# Tuning a minibinder against an Imperialibacter GIN domain protein

The target is a putative auto-transporter adhesin head GIN domain-containing protein from Imperialibacter, possibly just one domain of it: MKTVLRHWSLMTFLAFGIAVQGCSIVDGPCEKGKGDIVRRDVDIEAFTGINMTMAGNVTIERGEALKVEIEGQPNILDLISTDVEDGQWTIYPRSCVSNHKDFSVFITLPELENITLTGSGSITTLDSFDDDVNVLLSGSGKITYAGQGEKANVALTGSGKVTFTGDFANITVAHSGSGSVLLSGATDLLKVNCSGSGGIDAYELAAAKAQVVNSGSGSSKVYVTEELEAVVSGSGSIFYRGDAVVDETDNGSGSIVNDN

The starting design is a helical minibinder of 79 residues: MSEEERKKIAEKAKKKVEEAAKEHPGINPEIVLMVIKHRGLPIPQSMIDMDELAKFPINEESTKEVKKIAEEIIEEILS

Predicted complex (target, then binder):
């Protein structure tokens, strides 16, 4: 009876201690990089979208035959997922990593329809692609994209930078946070929603028509040749160039400014 | 390949890219260096200025010239 009561009290204490230790299972060390940088071919299914979720740098060439290589320390490379779901390759380590040398991904593929970067890495296209595209940056990383097509969707959430060069019939831009979006090329219709303290610079993007809504404190810069609809509902400003007919709605303390 | 050999190759590539940029003033040397890295030379990421790289628009004509220059430099280094 004493032994059973002590075991119950000890089991209760151990269960509480085990629950505390179970709650701390994430305290184990992440995998640290070991060895010298090596470069490996990756055997992977075809994809048209890239979701980069770890620190590292991705470069993408256009070519007819799929080729993928990864570069880094051997034990880090061993962890990289090669799963492709719905035409998307999500690039991540199967377990957490820390203190590693540069990780790089080199991709050659014929079509590129989606680029998603989460965190502090980079994705850079080394060619102009001919596909409708979605470009999403979430975090502090950098995306550099070049292409042409019918539709492009560009989204930036956080403090990173998107540099987008292209000729698209329609470009839609959504920006929140403190980062920046730089647009160049040409479009028939530009739609911009800016709700953060960062900015959009599209002075090098020739837009026939534009619809710009700025509800934050940042700035939006556009070059428009036919029609501009501009709405300010925060403290930030919309700056415009070109000879467009301008329909202004100023619902905030910010400004809509002719910067010709 | 040792880390010292990798560094020597990278420095040689960077010098050749800088020389080529003087002869081709419309070329972004950071993009050329990135193409060289993409093609398999051991270029450390810290050698590439991503902010300067992002200033250069990529189009069909400049891409062909960049790749030609990068391939010539790779051949010179590997010969």
């Amino acid at each position: 009876m004493k032994t059973v009561l002590r075991h119950w009290s000890l089991m209760t204490f151990l269960a509480f201690g085990i629950a505390v230790q179970g709650c701390s299972i994430v305290d184990g060390p992440c995998e640290k990089g070991k060895g010298d940088i090596v470069r490996r071919d990756v055997d992977i299914e075809a994809f048209t979208g890239i979701n980069m979720t770890m620190a590292g740098n991705v470069t993408i060439e256009r070519g007819e035959a799929l080729k993928v290589e990864i570069e880094g320390q051997p034990n880090i490379l061993d962890l990289i997922s090669t799963d492709v779901e719905d035409g998307q390759w999500t690039i991540y380590p199967r377990s957490c990593v820390s203190n590693h040398k540069d990780f790089s991904v080199f991709i050659t593929l014929p079509e590129l329809e989606n680029i998603t970067l989460t965190g502090s890495g980079s994705i850079t296209t080394l060619d102009s692609f001919d596909d409708d595209v979605n470009v999403l940056l979430s975090g502090s990383g950098k995306i550099t994209y070049a292409g042409q097509g019918e539709k492009a969707n560009v989204a930036l959430t956080g403090s990173g930078k998107v540099t987008f060069t292209g000729d698209f019939a329609n470009i839609t831009v959504a920006h929140s946070g403190s980062g920046s979006v730089l647009l160049s090329g040409a479009t028939d219709l530009l739609k911009v929603n800016c709700s953060g303290s960062g900015g959009i610079d599209a002075y090098e993007l020739a837009a026939a028509k534009a619809q710009v809504v700025n509800s934050g404190s940042g700035s939006s810069k556009v070059y428009v040749t036919e029609e501009l609809e501009a709405v300010v509902s925060g403290s930030g400003s919309i700056f415009y160039r070109g000879d467009a007919v301008v329909d202004e709605t100023d619902n905030g303390s910010g400004s809509i400014v002719n910067d010709n | 390949m040792s880390e010292e050999e990798r560094k020597k190759i990278a420095e040689k590539a960077k010098k050749k890219v800088e020389e080529a940029a003087k002869e081709h003033p419309g070329i972004n040397p950071e993009i050329v260096l990135m193409v060289i890295k993409h093609r398999g030379l051991p270029i450390p990421q810290s050698m590439i200025d991503m902010d300067e790289l992002a200033k250069f628009p990529i189009n069909e004509e400049s891409t062909k010239e960049v790749k030609k220059i990068a391939e010539e430099i790779i051949e010179e280094i590997l010969s």

The site consists mostly of β-strands. The binder's second helix lies against target Thr59, Glu61 and Phe106 and the loop residue Leu126, while its third and fourth helices reach target Lys142 and Asp127, respectively. All structures and outcomes here are computed, with no measured affinity behind them. Each mutant is made from, and compared with, the best design so far, called the parent.

## 1. What does K37R do in the second helix?

The modelled interface improves. Like lysine, binder Arg37 forms a salt bridge with target Glu71, rests on Phe106 and makes a backbone hydrogen bond to target Arg39. Its longer side chain also hydrogen-bonds to target Ser104, which may explain the gain, although the binder's first helix loses contacts. This mutant becomes the parent.

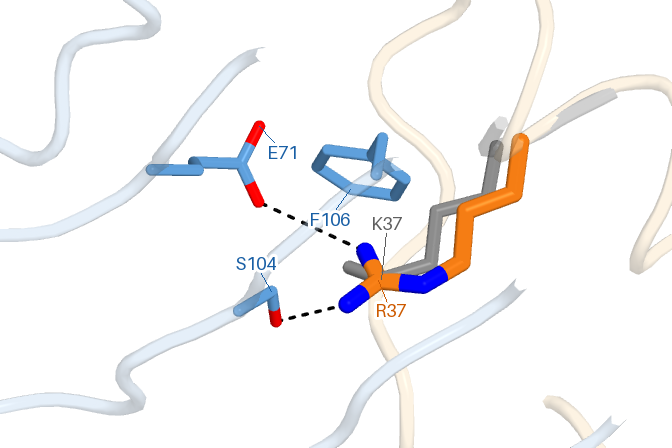
K37R beside target Glu71, Ser104 and Phe106, with the old side chain gray, the new one orange and target residues blue. Each close-up shows one of several predicted models, with close polar atoms joined by dashes; the text counts only contacts that most of the models share.

## 2. How does H38Y fare at the center of the site?

It underperforms in silico. Binder His38 nestles among target Thr59, Ile60, Glu61, Phe106, Ile107 and Leu126, hydrogen-bonding to Thr59 and Thr108. Tyrosine keeps most of this but loses the Thr59 bond and the Ile60 contact. Its larger ring may fit less well, and histidine stays.

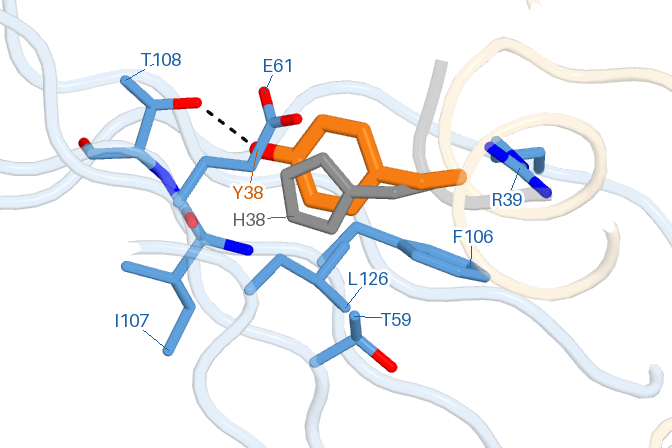
H38Y among target Arg39, Thr59, Glu61, Phe106, Ile107, Thr108 and Leu126.

## 3. What happens with Q45W in a binder loop?

The modelled interaction gets weaker, so the swap is dropped. Binder Trp45 lies against target Asn57 just as glutamine does, gaining no partner for its extra bulk. Binder Ile58 also loses touch with target Ser128, but the contacts give no clear cause.

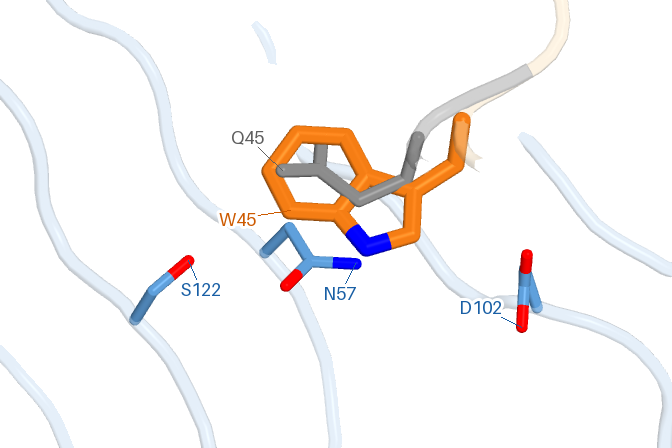
Q45W near target Asn57, Asp102 and Ser122.

## 4. Does A54S matter in the third helix?

It is predicted to be tolerated, without benefit. Binder Ala54 sits against target Thr163, whereas serine only grazes Thr144, Lys161 and Thr163. The new hydroxyl finds no steady hydrogen bond, and the parent keeps alanine.

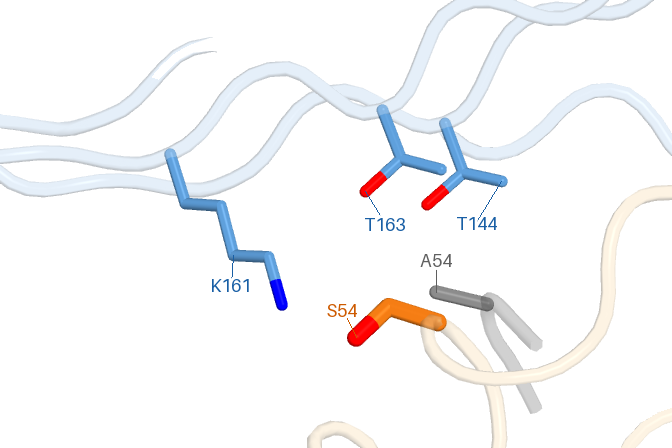
A54S near target Thr144, Lys161 and Thr163.

## 5. What comes of I31R/F56L?

The pair outperforms the parent in silico and is carried forward. Binder residue 31 only brushes target Leu126 before and after, and residue 56 has no lasting target contact in either form. Elsewhere, binder Lys67 gains a salt bridge with target Glu61, while binder Ile58 loses contacts. The effect may be indirect, and neither swap can be credited alone.

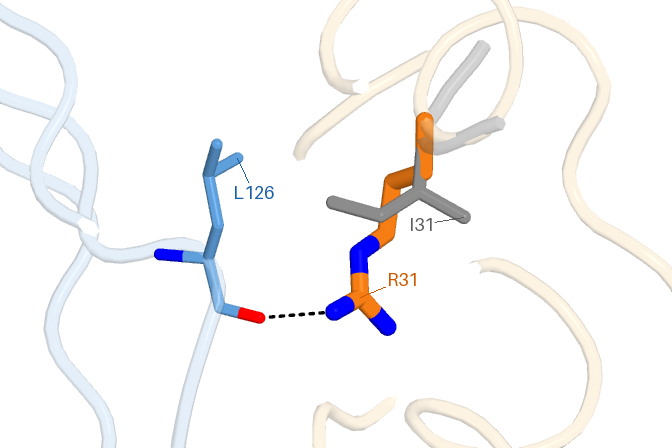
I31R beside target Leu126.

## 6. What if M34S shortens a side chain in the second helix?

The modelled interface holds level. Binder Met34 covers target Thr59 and Leu126, while serine retains only Leu126. Methionine's full reach therefore seems dispensable here, though it stays in the parent.

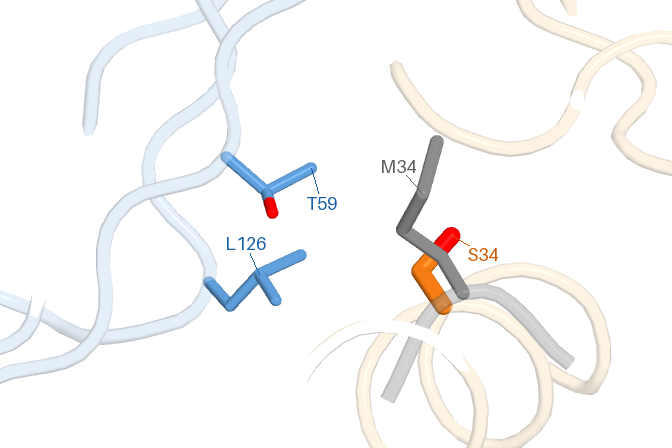
M34S beside target Thr59 and Leu126.

## 7. How does M50Q affect the third helix?

The predicted result is essentially unchanged. Binder Met50 skims target Ser122, Thr124 and Lys142, and glutamine forms a hydrogen bond with Thr124. An exposed bond like this may merely replace one with water. The swap is not kept.

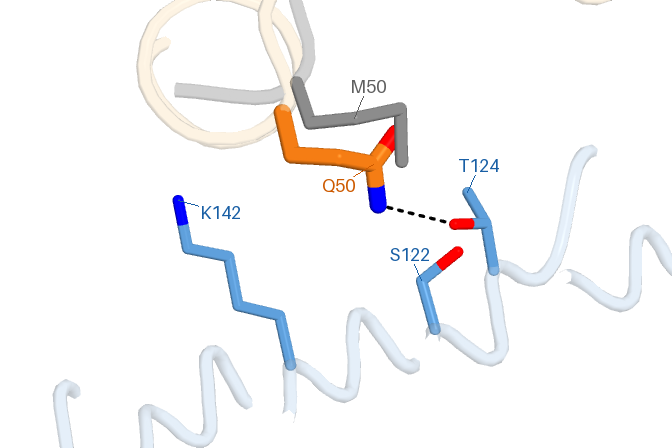
M50Q near target Ser122, Thr124 and Lys142.

## 8. And the combination R37M/M50Q?

This mutant performs much like the parent in silico and is set aside. Binder Met37 gives up the links to target Glu71 and Ser104 but preserves the backbone bond to target Arg39 and the packing on Phe106. Binder Gln50 now bonds to target Ser122 and leans on Lys142. Since M50Q alone is neutral, a charge at 37 appears optional in this parent, which tempers the explanation offered for K37R.

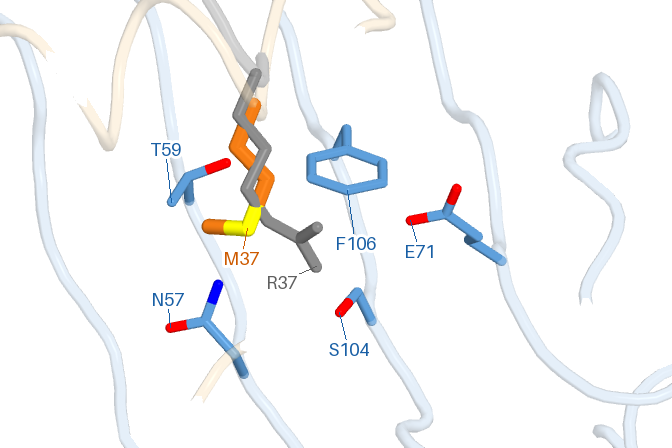
R37M near target Asn57, Thr59, Glu71, Ser104 and Phe106.

## 9. Where does R6I/V35E lead?

The modelled interface deteriorates, and both swaps are discarded. In the first helix, binder Arg6 has a salt bridge with target Glu71 that isoleucine cannot make. In the second, binder Val35 packs against target Leu126, whereas glutamate puts a negative charge near target Glu61. The lost attraction, the new repulsion or both could be responsible.

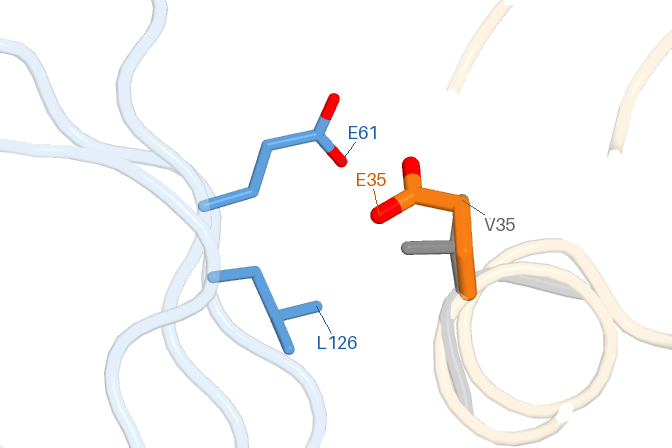
V35E beside target Glu61 and Leu126.

## 10. What does H38K do at the central position?

Lysine is predicted to be tolerated. Binder Lys38 loses histidine's contacts with target Thr59, Ile60, Ile107 and Leu126, but gains a salt bridge with Glu61 and a hydrogen bond to Thr108. These plausibly compensate, and tyrosine offers no such charge pairing. With no net gain, histidine remains.

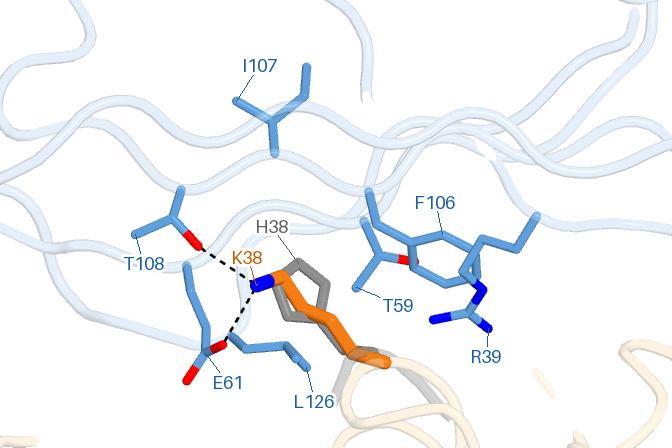
H38K among target Arg39, Thr59, Glu61, Phe106, Ile107, Thr108 and Leu126.

## 11. How does L53Y play out in the third helix?

The modelled interaction gets stronger, making this mutant the parent. Binder Leu53 scarcely reaches target Thr124. Tyrosine spreads across Thr124 and Thr144 and hydrogen-bonds to the backbone of target Thr125. A broad ring with a polar tip seems to suit this threonine-rich surface. Binder Met50 also settles onto target Thr124 and binder Asp51 pairs with target Lys161, although binder Arg37 loses its bridge to Glu71.

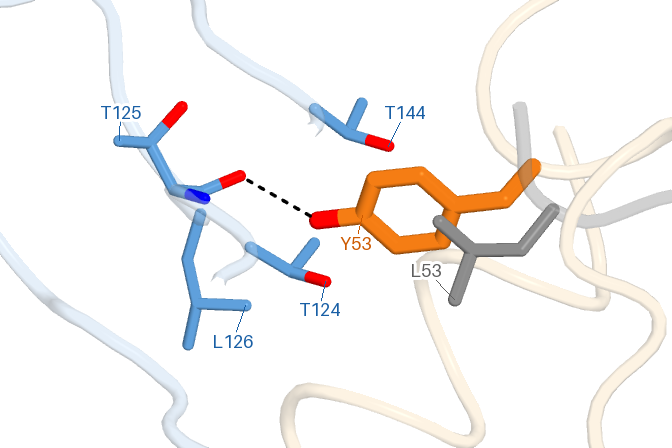
L53Y beside target Thr124, Thr125, Leu126 and Thr144.

## 12. What follows from R6P/Y53F?

The pair is predicted to be severely damaging and is rejected. Binder Pro6 loses arginine's contacts with target Ile37 and Glu71, and proline may also disturb the first helix. Binder Phe53 still covers target Thr124 and Thr144 and adds Leu126, but lacks the hydroxyl for bonding to Thr125. The two effects cannot be separated.

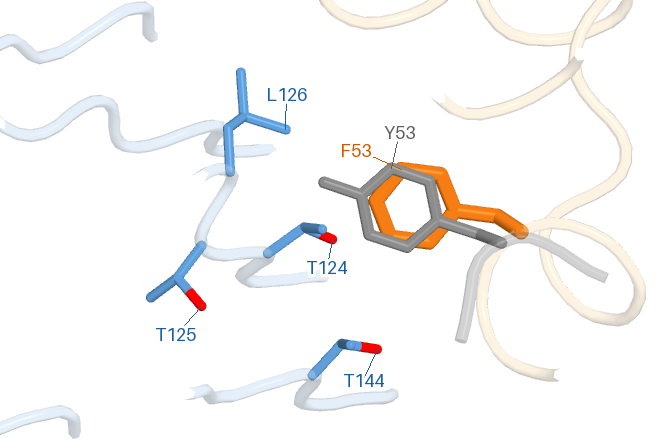
Y53F beside target Thr124, Thr125, Leu126 and Thr144.

## 13. What is the effect of R31P/I58V?

The mutant ties with the parent in silico and is not adopted. In this parent, binder Arg31 hydrogen-bonds to the backbone of target Leu126, a link that proline loses. In the loop, binder Val58 touches target Asp127 and Ala146 as isoleucine does. Neither the arginine's bond nor isoleucine's extra carbon looks essential.

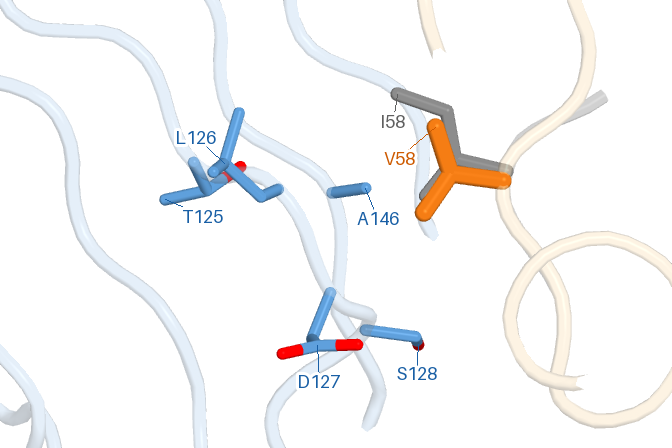
I58V near target Thr125, Leu126, Asp127, Ser128 and Ala146.

## 14. How does the design respond to M34E/K67A?

The modelled interface deteriorates sharply, so the parent stands. Binder Glu34 hardly meets target Thr59 and Leu126, which methionine covers. In the fourth helix, binder Ala67 loses lysine's salt bridges with target Glu61 and Asp127. Both swaps make the binder more negative near acidic target residues, a likely cost. The earlier tolerance of serine at 34 suggests that lost methionine packing is not the whole explanation.

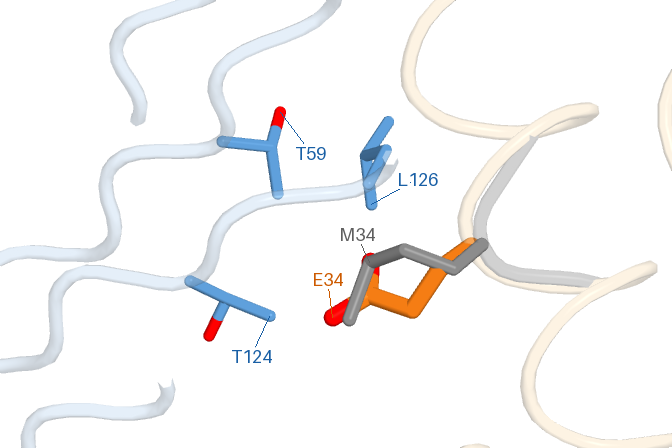
M34E near target Thr59, Thr124 and Leu126.

## 15. What about M34F/Y53K?

The modelled interaction gets much weaker, and neither swap is retained. Binder Phe34 keeps methionine's contacts with target Thr59 and Leu126 and adds Thr124. Binder Lys53 holds none of tyrosine's contacts with target Thr124, Thr125 and Thr144, and binder Met50 slips off Thr124. Losing the tyrosine is a plausible cause, but crowding by phenylalanine cannot be excluded.

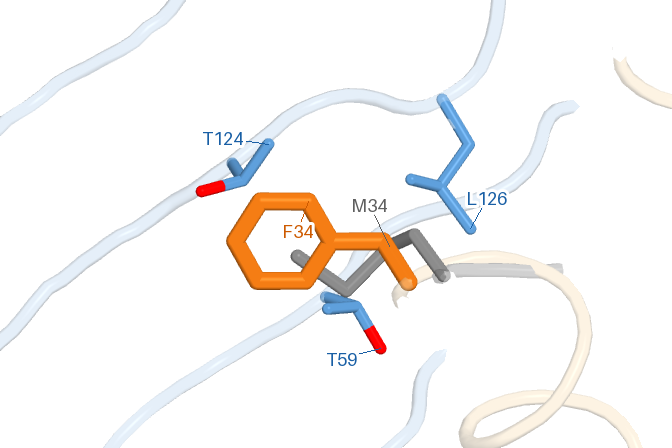
M34F near target Thr59, Thr124 and Leu126.

## 16. What does Q45Y do in the loop?

It is predicted to be neutral, and glutamine stays. Binder Tyr45 keeps the contact with target Asn57 and adds packing and a hydrogen bond with Ser122. That extra partner may explain why tyrosine is tolerated where tryptophan is not, though the two mutants have different parents.

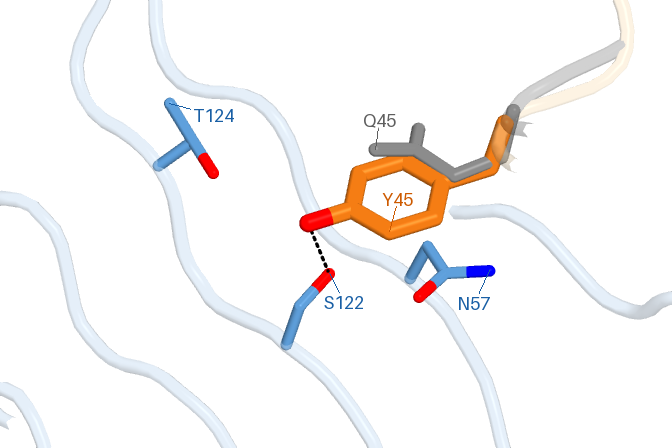
Q45Y near target Asn57, Ser122 and Thr124.

## 17. Does I58F change anything?

The modelled interface stays about the same, so isoleucine remains. Binder Phe58 keeps the contacts with target Asp127 and Ala146 and extends to Leu126. Together with the valine mutant, this suggests that the position accepts hydrophobic side chains of varied size.

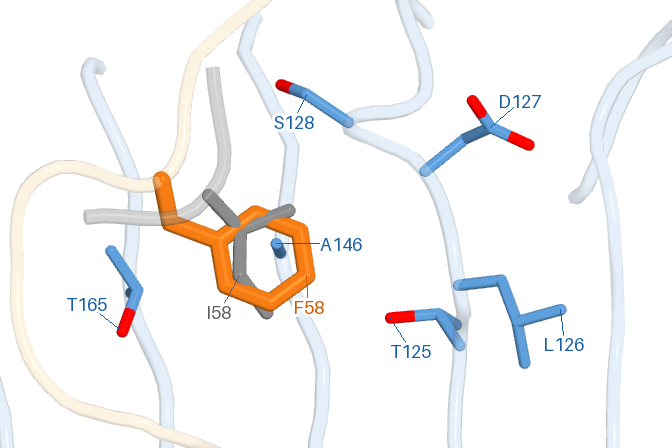
I58F near target Thr125, Leu126, Asp127, Ser128, Ala146 and Thr165.

## What does this target want from a binder?

The best design carries I31R/K37R/L53Y/F56L. It far outperforms the starting design in silico, and its interface is predicted with confidence.

Its sequence is: MSEEERKKIAEKAKKKVEEAAKEHPGINPERVLMVIRHRGLPIPQSMIDMDEYAKLPINEESTKEVKKIAEEIIEEILS

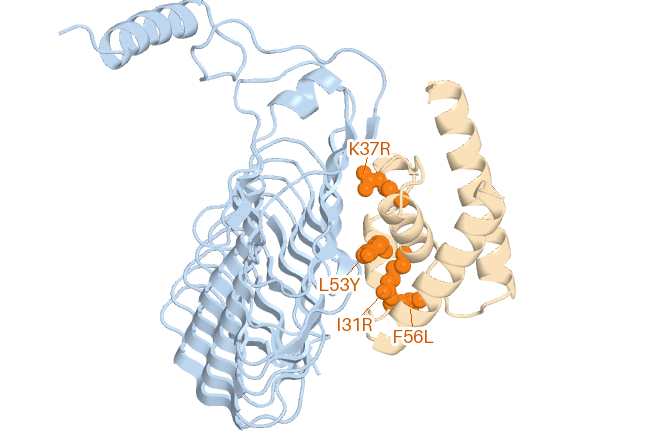
The final complex, with the target pale blue, the binder pale orange and side chains that differ from the start as orange spheres.

The predictions favor a second helix held against the target's strands by binder residues 37 and 38, both making backbone hydrogen bonds to target Arg39. Position 37 suits a long side chain lying on target Phe106, with arginine preferred to lysine. Position 38 suits histidine, or a lysine that pairs with target Glu61. In the third helix, they favor tyrosine at 53, covering target Thr124 and Thr144 and bonding to the backbone of Thr125.

Around this core, the models favor keeping binder Arg6, Arg39 and Lys67 opposite target Glu71, Glu61 and Asp127, although none of these binder residues is tested alone. Arg31 and Leu56 are supported only as a pair. Binder positions 50, 54 and 58 show more latitude, and extra contacts there bring no predicted gain.

The predictions argue against tyrosine at 38 and tryptophan at 45. Less certainly, because the evidence comes from paired swaps, they also disfavor acidic residues at 34 or 35, removing the positive charge at 6 or 67, and replacing Tyr53.